The target was ubiquitin-related modifier 1 homolog 2 from Arabidopsis.

Target sequence: MQFTLEFGGGLELLCDSVKIHKVNINLLNDSDILTMKDLLSWVRTNLIKERPEMFMKGDTVRPGVLVLVNDCDWELSGQLDTTLEDKDVIVFISTLHGG

Starting nanobody, numbered sequentially along the chain: EVQLLESGGGEVQPGGSLRLSCAASGFTFSIYSHSWYRQAPGKQREWVSTILESGVRFYAESVKGRFTISRDNAKNTLYLQMSSLRAEDTAVYYCAAAGDDPDLADEDDDGWREYWGQGTLVTVKP

Backbone model:
């Protein structure tokens, strides 16, 4: 499965100042379901180079980080339980500006 | 003391197979995500495969269908079964572990840890 991951609001600094990442991630079996929780674990493990606490707390994003899946807030699709599909565009934006 | 020790590298003909192992100690193996990376001469290190603590497995496009990641939590060992090897698979292969370790978390440290092995060389002869 191919995804586009976009980081904004300063989060791109955590991954070598690269705002847009086109990644190819494949599951072992085609019948396996990829969720946002799984993708976040992969992102934290493989893309976040420094200060992971600015992006995640526990197994989810830090409060103040917006998560969009195909331009829709992930709350509408189940947050961590959101099922991901090939060519999905996931956007992470930090919204904590001065407070 | 944390250790990750890769083994199983060597020389192989194109189309051949190898099984890499990574023996781990000094941390709770089953709660970490485990990955294989590789670095060919003159290239940047690239991600190969990851098995999450949940057991979900990911593969880079270049190795899908040829490589299989697995683990044995009872033996604290990560594996990479490589088949249909090609010359472009020649590289030093590294195992890595990363995760939130609740035993290490405190007010100033969320417990995130990342550990790396020293690498094992795989050479696919032309």
């Amino acid at each position: 499965m191919q995804f586009t991951l976009e980081f904004g609001g300063g989060l791109e600094l955590l991954c070598d100042s690269v705002k847009i990442h086109k990644v190819n991630i494949n599951l072992l079996n085609d019948s396996d379901i990829l969720t946002m929780k799984d993708l976040l674990s992969w992102v934290r493990t493989n893309l976040i180079k420094e200060r992971p606490e600015m992006f995640m707390k526990g197994d989810t994003v830090r409060p103040g980080v917006l998560v969009l899946v195909n331009d829709c807030d992930w709350e509408l699709s189940g947050q961590l339980d959101t099922t991901l599909e090939d060519k999905d565009v996931i956007v992470f934006i930090s919204t904590l500006h001065g407070g | 003391e944390v250790q990750l020790l890769e083994s199983g590298g060597g020389e192989v003909q194109p189309g051949g197979s190898l099984r890499l192992s990574c023996a781990a100690s000094g941390f709770t193996f089953s709660i970490y995500s485990h990955s294989w990376y590789r670095q060919a001469p003159g290239k940047q290190r690239e991600w190969v495969s990851t098995i999450l603590e949940s057991g979900v497995r990911f593969y880079a496009e270049s190795v899908k269908g040829r490589f299989t990641i697995s683990r044995d939590n009872a033996k604290n060992t990560l594996y990479l079964q490589m088949s249909s090897l090609r010359a472009e698979d020649t590289a030093v292969y590294y195992c890595a572990a990363a995760g939130d370790d609740p035993d290490l978390a405190d007010e100033d440290d969320d417990g995130w840890r990342e550990y790396w092995g020293q690498g094992t060389l795989v050479t696919v002869k032309p």

The structures and the effect of each mutation were inferred from computer predictions, not measured.

## Mutant 1: W112E

W112E left predicted affinity about level, so the starting nanobody remained the template, the best design so far. In CDR3, W112 had rested against target R44, T45 and P52. The mutant could not be placed reliably on the target, so this was weak evidence that glutamate could replace the ring.

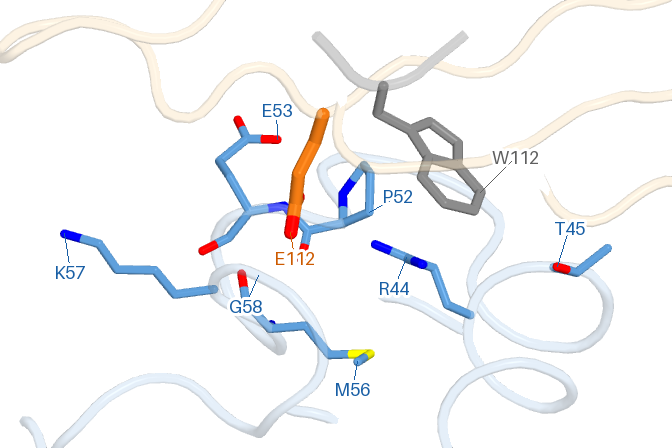
W112E near target R44, T45 and P52, with the old side chain gray, the new one orange and target residues blue. Only one of the repeated predictions is pictured each time, with dashes for its possible hydrogen bonds; the text goes by what most predictions agree on, which may be fewer bonds.

## Mutant 2: V56N

V56N weakened predicted binding and was dropped. In CDR2, V56 had packed against target D38. A polar amide may have served less well there than a compact nonpolar group, but the modelled complex was too uncertain to tell.

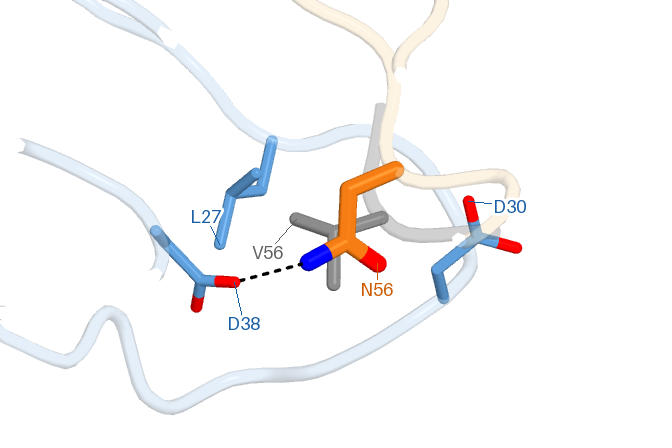
V56N with target L27, D30 and D38.

## Mutant 3: A98S

With A98S, predicted affinity increased, and the mutant became the template. Both alanine and serine at this CDR3 position only grazed target T45, while binder W112 lost its packing on that threonine. Serine added a hydroxyl capable of hydrogen bonding, but the contacts at this stage did not explain the gain.

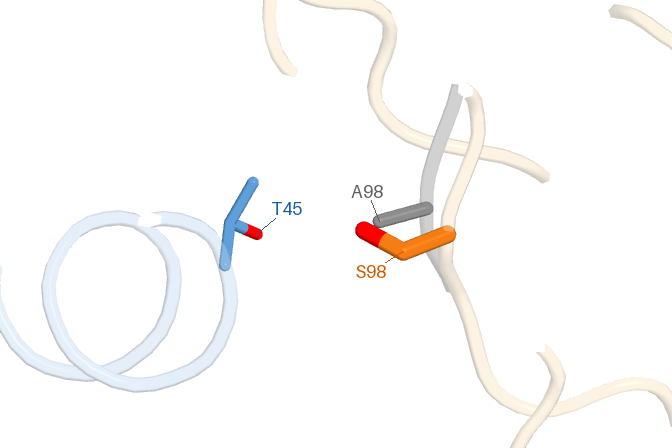
A98S beside target T45.

## Mutant 4: Y59V and D110T

Y59V with D110T outperformed the template in silico, and both were kept. In CDR2, valine preserved the main-chain pairing with target N26 and the packing on target L28, although a further hydrogen bond to N26 disappeared. In CDR3, D110 had formed a salt bridge with target R44, whereas threonine lay against target E53. Removing a negative charge near that glutamate may have helped, but neither mutation was tested alone.

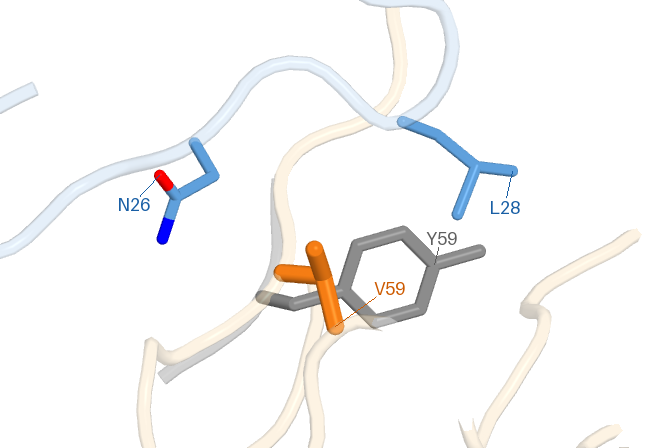
Y59V with target N26 and L28.

## Mutant 5: L52F, R57I and D100Y

Together, L52F, R57I and D100Y strengthened predicted binding and gave the next template. In CDR2, L52 had touched target S41, while phenylalanine met target D38. Isoleucine kept the backbone hydrogen bond and packing that R57 had made with target L28. In CDR3, D100Y exchanged a salt bridge with target R44 for packing on the target loop at G58 and D59.

Elsewhere, binder V56 reached target D32 and binder W112 bonded to the backbone of target G58, while contacts with target D30, N46 and P52 were lost. The new rings may have covered the surface better, though the credit belonged to the set.

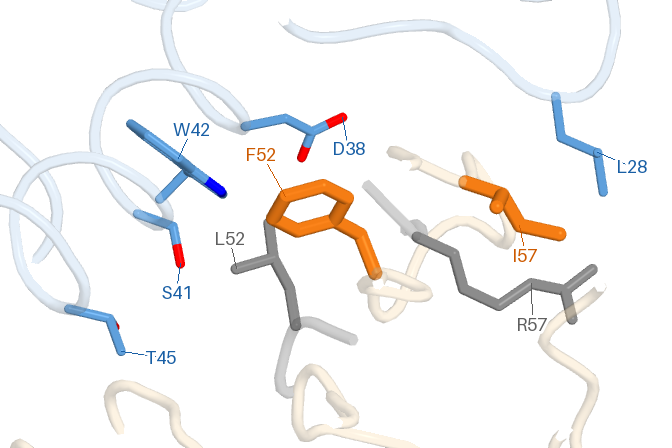
R57I and L52F with target L28, D38, S41 and W42.

## Mutant 6: S54R and W112D

Predicted affinity decreased sharply with S54R and W112D, and neither was kept. In CDR2, S54 had scarcely reached target D38; arginine formed a salt bridge with it and a hydrogen bond to the backbone of target I33. Aspartate, however, gave up the tryptophan's packing on target S41, R44 and M56 and its bond to G58. Losing the broad indole surface probably outweighed the new polar contacts.

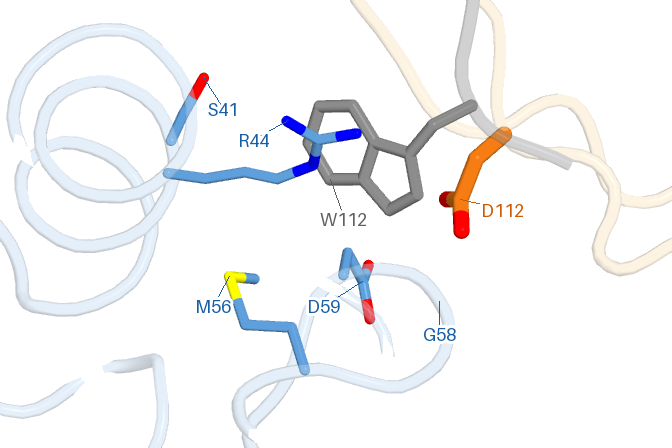
W112D with target S41, R44, M56 and G58.

## Mutant 7: I57Q and V59Y

The combination of I57Q and V59Y greatly underperformed in silico and was discarded. Both positions held their backbone bonds, to target L28 and N26 respectively, and tyrosine added packing on L28. Nearby, binder V56 lost target D32 and binder F58 lost target D38, although binder F52 gained target W42. CDR2 may have settled less favorably, but the local contacts did not account for so large a decline.

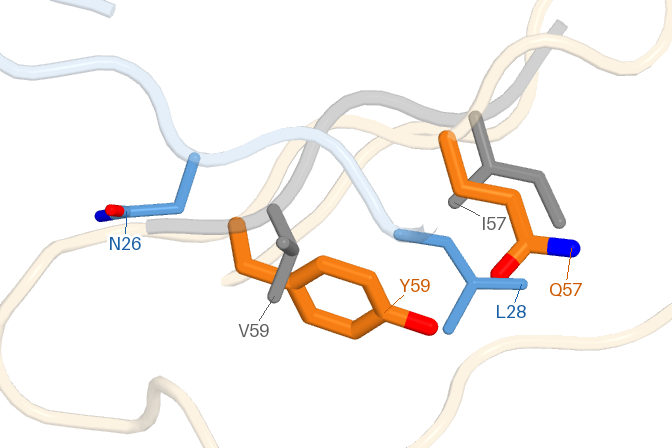
I57Q and V59Y alongside target N26 and L28.

## Mutant 8: V56Y and V59Y

Predicted binding was much weaker with V56Y and V59Y, so the template stood. V56 had packed on target D32, and the V59 backbone had bonded to target N26. The mutant yielded no trustworthy arrangement of the complex, leaving crowding by the large rings as only a possible explanation.

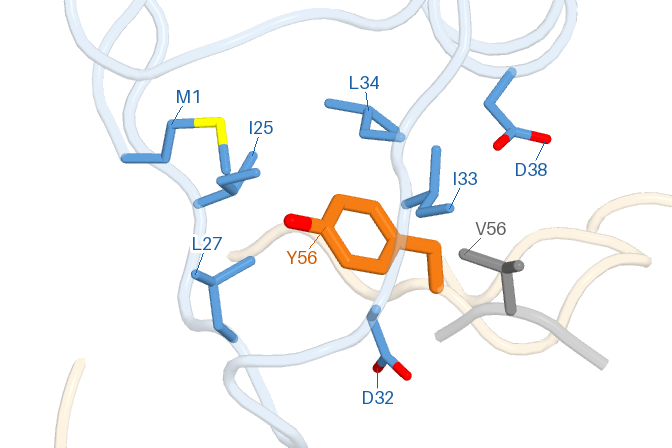
V56Y with target L27, D32, I33, L34 and D38.

## Mutant 9: F58N

F58N decreased predicted affinity and was not retained. This CDR2 phenylalanine had lain on a largely hydrophobic target patch formed by I25, L27, L34, D38 and W42. Asparagine packed only on I25 and bonded to the backbone of target N26. Binder F52 picked up target L34 and W42, but the nanobody's framework lost contacts: Y37 with target N46, and W47 with target W42 and N46. A polar amide seemed a poor match for this oily patch.

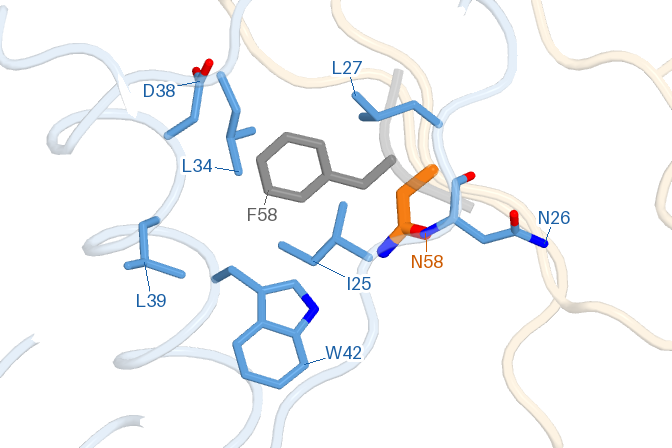
F58N among target I25, N26, L27, L34 and W42.

## Mutant 10: V59I

V59I made little difference to predicted binding, and valine stayed. Isoleucine maintained the main-chain pairing with target N26 and added packing on target N26 and L28. A little extra hydrocarbon apparently offered no advantage where the backbone already made the connection.

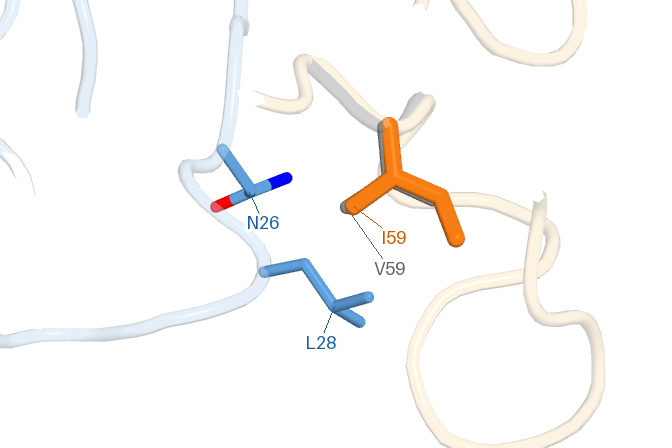
V59I next to target N26 and L28.

## Mutant 11: W112P

W112P caused a large decrease in predicted affinity and was rejected. Proline still touched target R44 and M56, but lost the packing on target S41 and the hydrogen bond to target G58. It has no NH to donate and restricts the backbone, so both lost contacts and an altered CDR3 shape could have contributed. W112 appeared to matter more in this template than in the starting nanobody, where the G58 bond was absent.

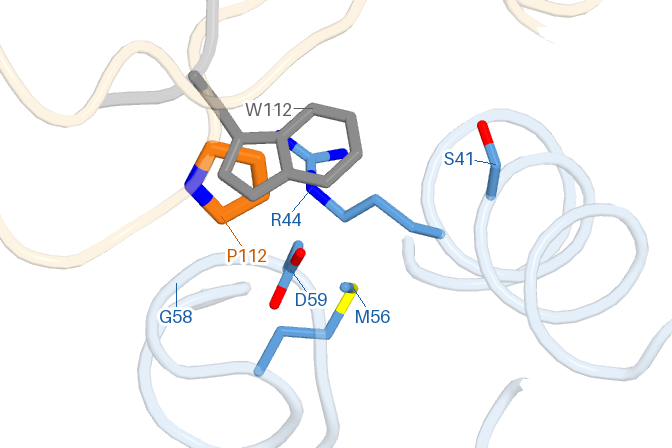
W112P with target S41, R44, M56 and G58.

## Mutant 12: V56H and I57Y

Carrying V56H and I57Y, this mutant underperformed the template by a wide margin in silico and was set aside. Histidine extended beyond valine's contact with target D32 to target L27 and I33, bonding to the latter's backbone. Tyrosine spread over target N26, L27 and L28 but lost isoleucine's main-chain bond to L28, and binder V59 lost its pairing with N26. Extra side-chain contact apparently could not replace the alignment of the two backbones.

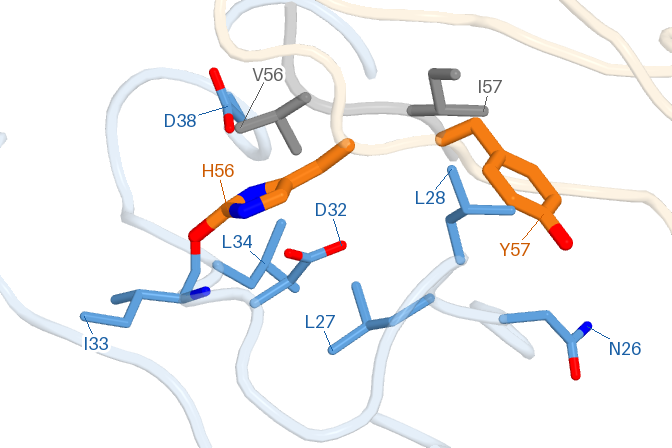
V56H and I57Y with target N26, L27, L28, D32 and I33.

## Mutant 13: F58A

F58A made predicted binding stronger and was carried forward. Alanine surrendered the ring's extensive packing and merely brushed target I25, N26 and L27. Meanwhile, binder F52 took over target L34 and W42, suggesting that the two rings had competed for one patch. F52 had gained the same contacts with F58N, so that shift alone was not enough. Alanine perhaps succeeded because it made room without introducing a polar group or disturbing the framework contacts.

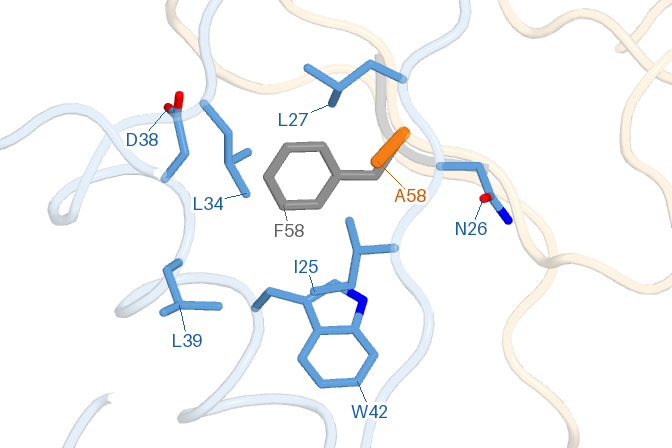
F58A among target I25, L27, L34 and W42.

## Mutant 14: Y100N and W112K

Predicted affinity decreased with Y100N and W112K, leaving the template unchanged. Asparagine kept tyrosine's contact with target G58 and hydrogen-bonded to target D59. Lysine retained packing on target R44 but lost tryptophan's contacts with target M56 and G58. Reduced aromatic surface and a positive charge beside arginine were both plausible costs.

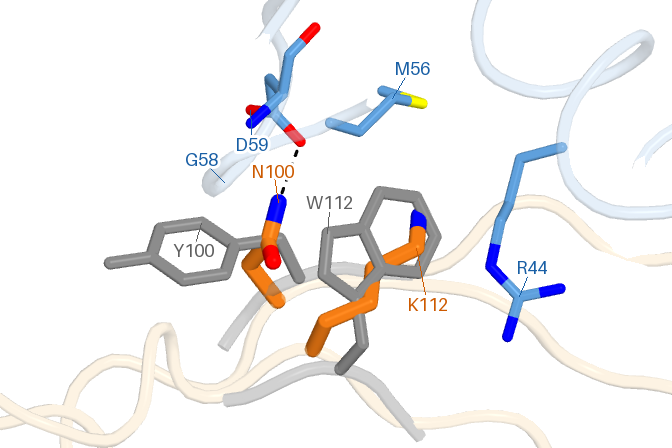
Y100N and W112K with target R44, M56, G58 and D59.

## Mutant 15: I57R and V59N

I57R and V59N jointly increased predicted affinity, and both entered the template. Arginine, the starting residue at 57, kept the backbone bond and packing with target L28. Asparagine preserved the backbone bonds to target N26 and packed on L28, where valine had packed on N26. Binder S54 also gained a hydrogen bond to target D38, and framework T68 met target L28. The benefit may have come from a small adjustment of the whole CDR2 region.

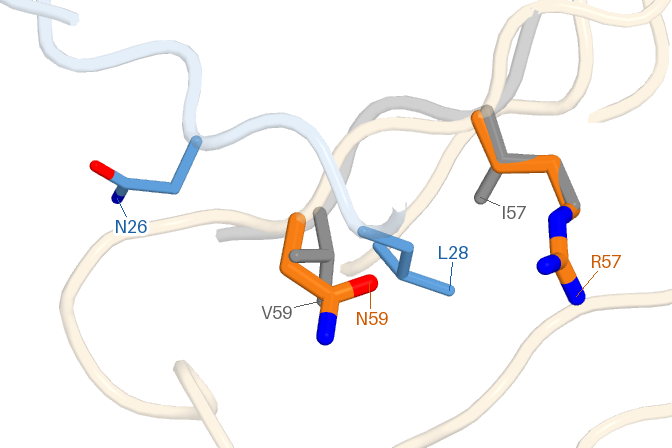
I57R and V59N alongside target N26 and L28.

## Mutant 16: F52L and N59S

F52L with N59S gave far weaker predicted binding, and the pair was dropped. Leucine still reached target D38 but lost the ring's contacts with target L34 and W42. Serine held the backbone bonds to target N26 but no longer touched target L28, and binder E53 lost its salt bridge with target K37. With alanine at binder position 58, removing F52 probably left the hydrophobic patch poorly covered, though serine may have shared the blame.

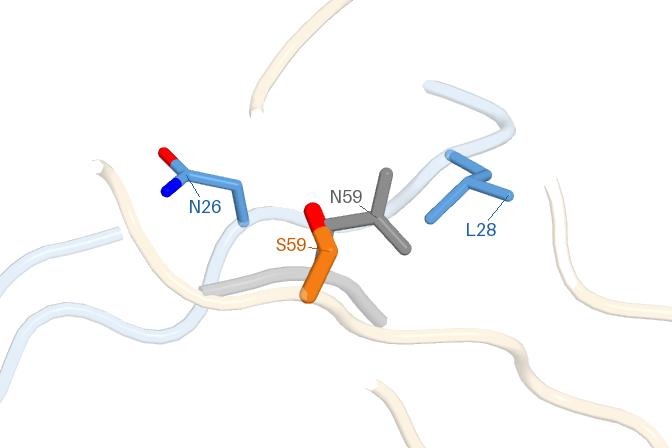
N59S with target N26 and L28.

## Mutant 17: A58Y and Y100R

The A58Y and Y100R mutant underperformed heavily in silico and was not adopted. Tyrosine packed on target I25, L27 and L34, where alanine had made little contact, but binder F52 lost L34, binder W47 lost I25, and binder S54 lost its bond to target D38. Arginine lay against target G58 and D59, as Y100 had. The pattern fitted renewed crowding at position 58, without excluding a cost from Y100R.

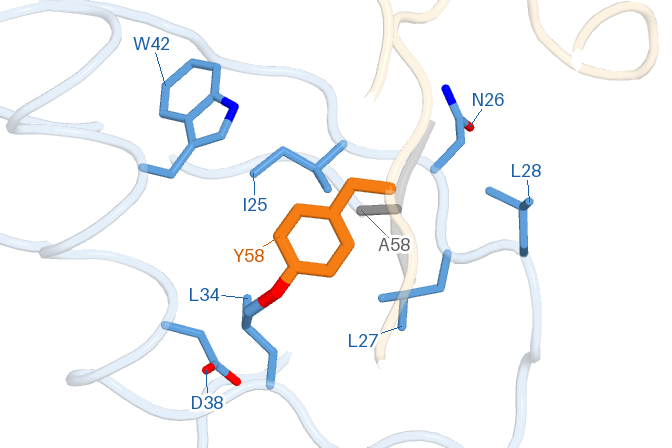
A58Y among target I25, L27, L34 and W42.

## The final design and what the target favored

The best design was mutant 15, with much stronger predicted binding than the start. It differed by L52F, F58A, Y59N, A98S, D100Y and D110T.

Final sequence: EVQLLESGGGEVQPGGSLRLSCAASGFTFSIYSHSWYRQAPGKQREWVSTIFESGVRANAESVKGRFTISRDNAKNTLYLQMSSLRAEDTAVYYCAASGYDPDLADEDDTGWREYWGQGTLVTVKP

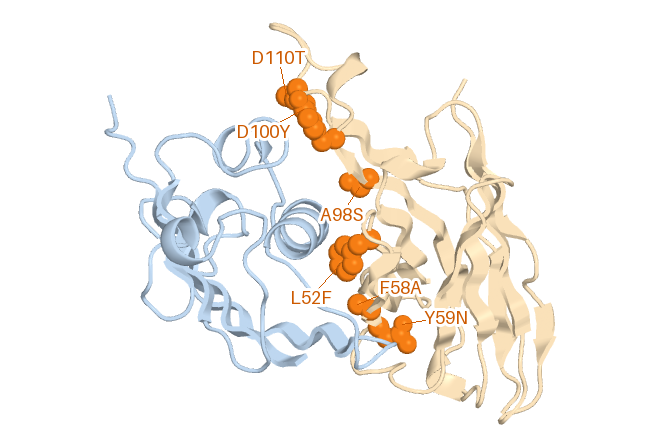
The final complex, with the target pale blue, the binder pale orange and side chains that differ from the start as orange spheres.

The predictions favored a CDR2 whose backbone at 57 and 59 paired with target L28 and N26, with arginine and asparagine the best combination tried. They favored an aromatic residue at binder 52 over target L34 and W42, a small nonpolar one at 58 to leave it room, and compact valine at 56. Framework W47 and Y37 extended the interface to target I25, W42 and N46.

In CDR3, the preferred design had serine at 98, by then hydrogen-bonded to target T45, tyrosine at 100 against target G58 and D59, and tryptophan at 112 against target R44 and M56, bonded to the G58 backbone.

The predictions argued against asparagine at binder 56 or 58 and proline at 112. Less directly, paired mutations warned against bulky rings across 56 to 59, charged replacements for W112 once it engaged target G58, and added contacts that came at the expense of backbone pairing.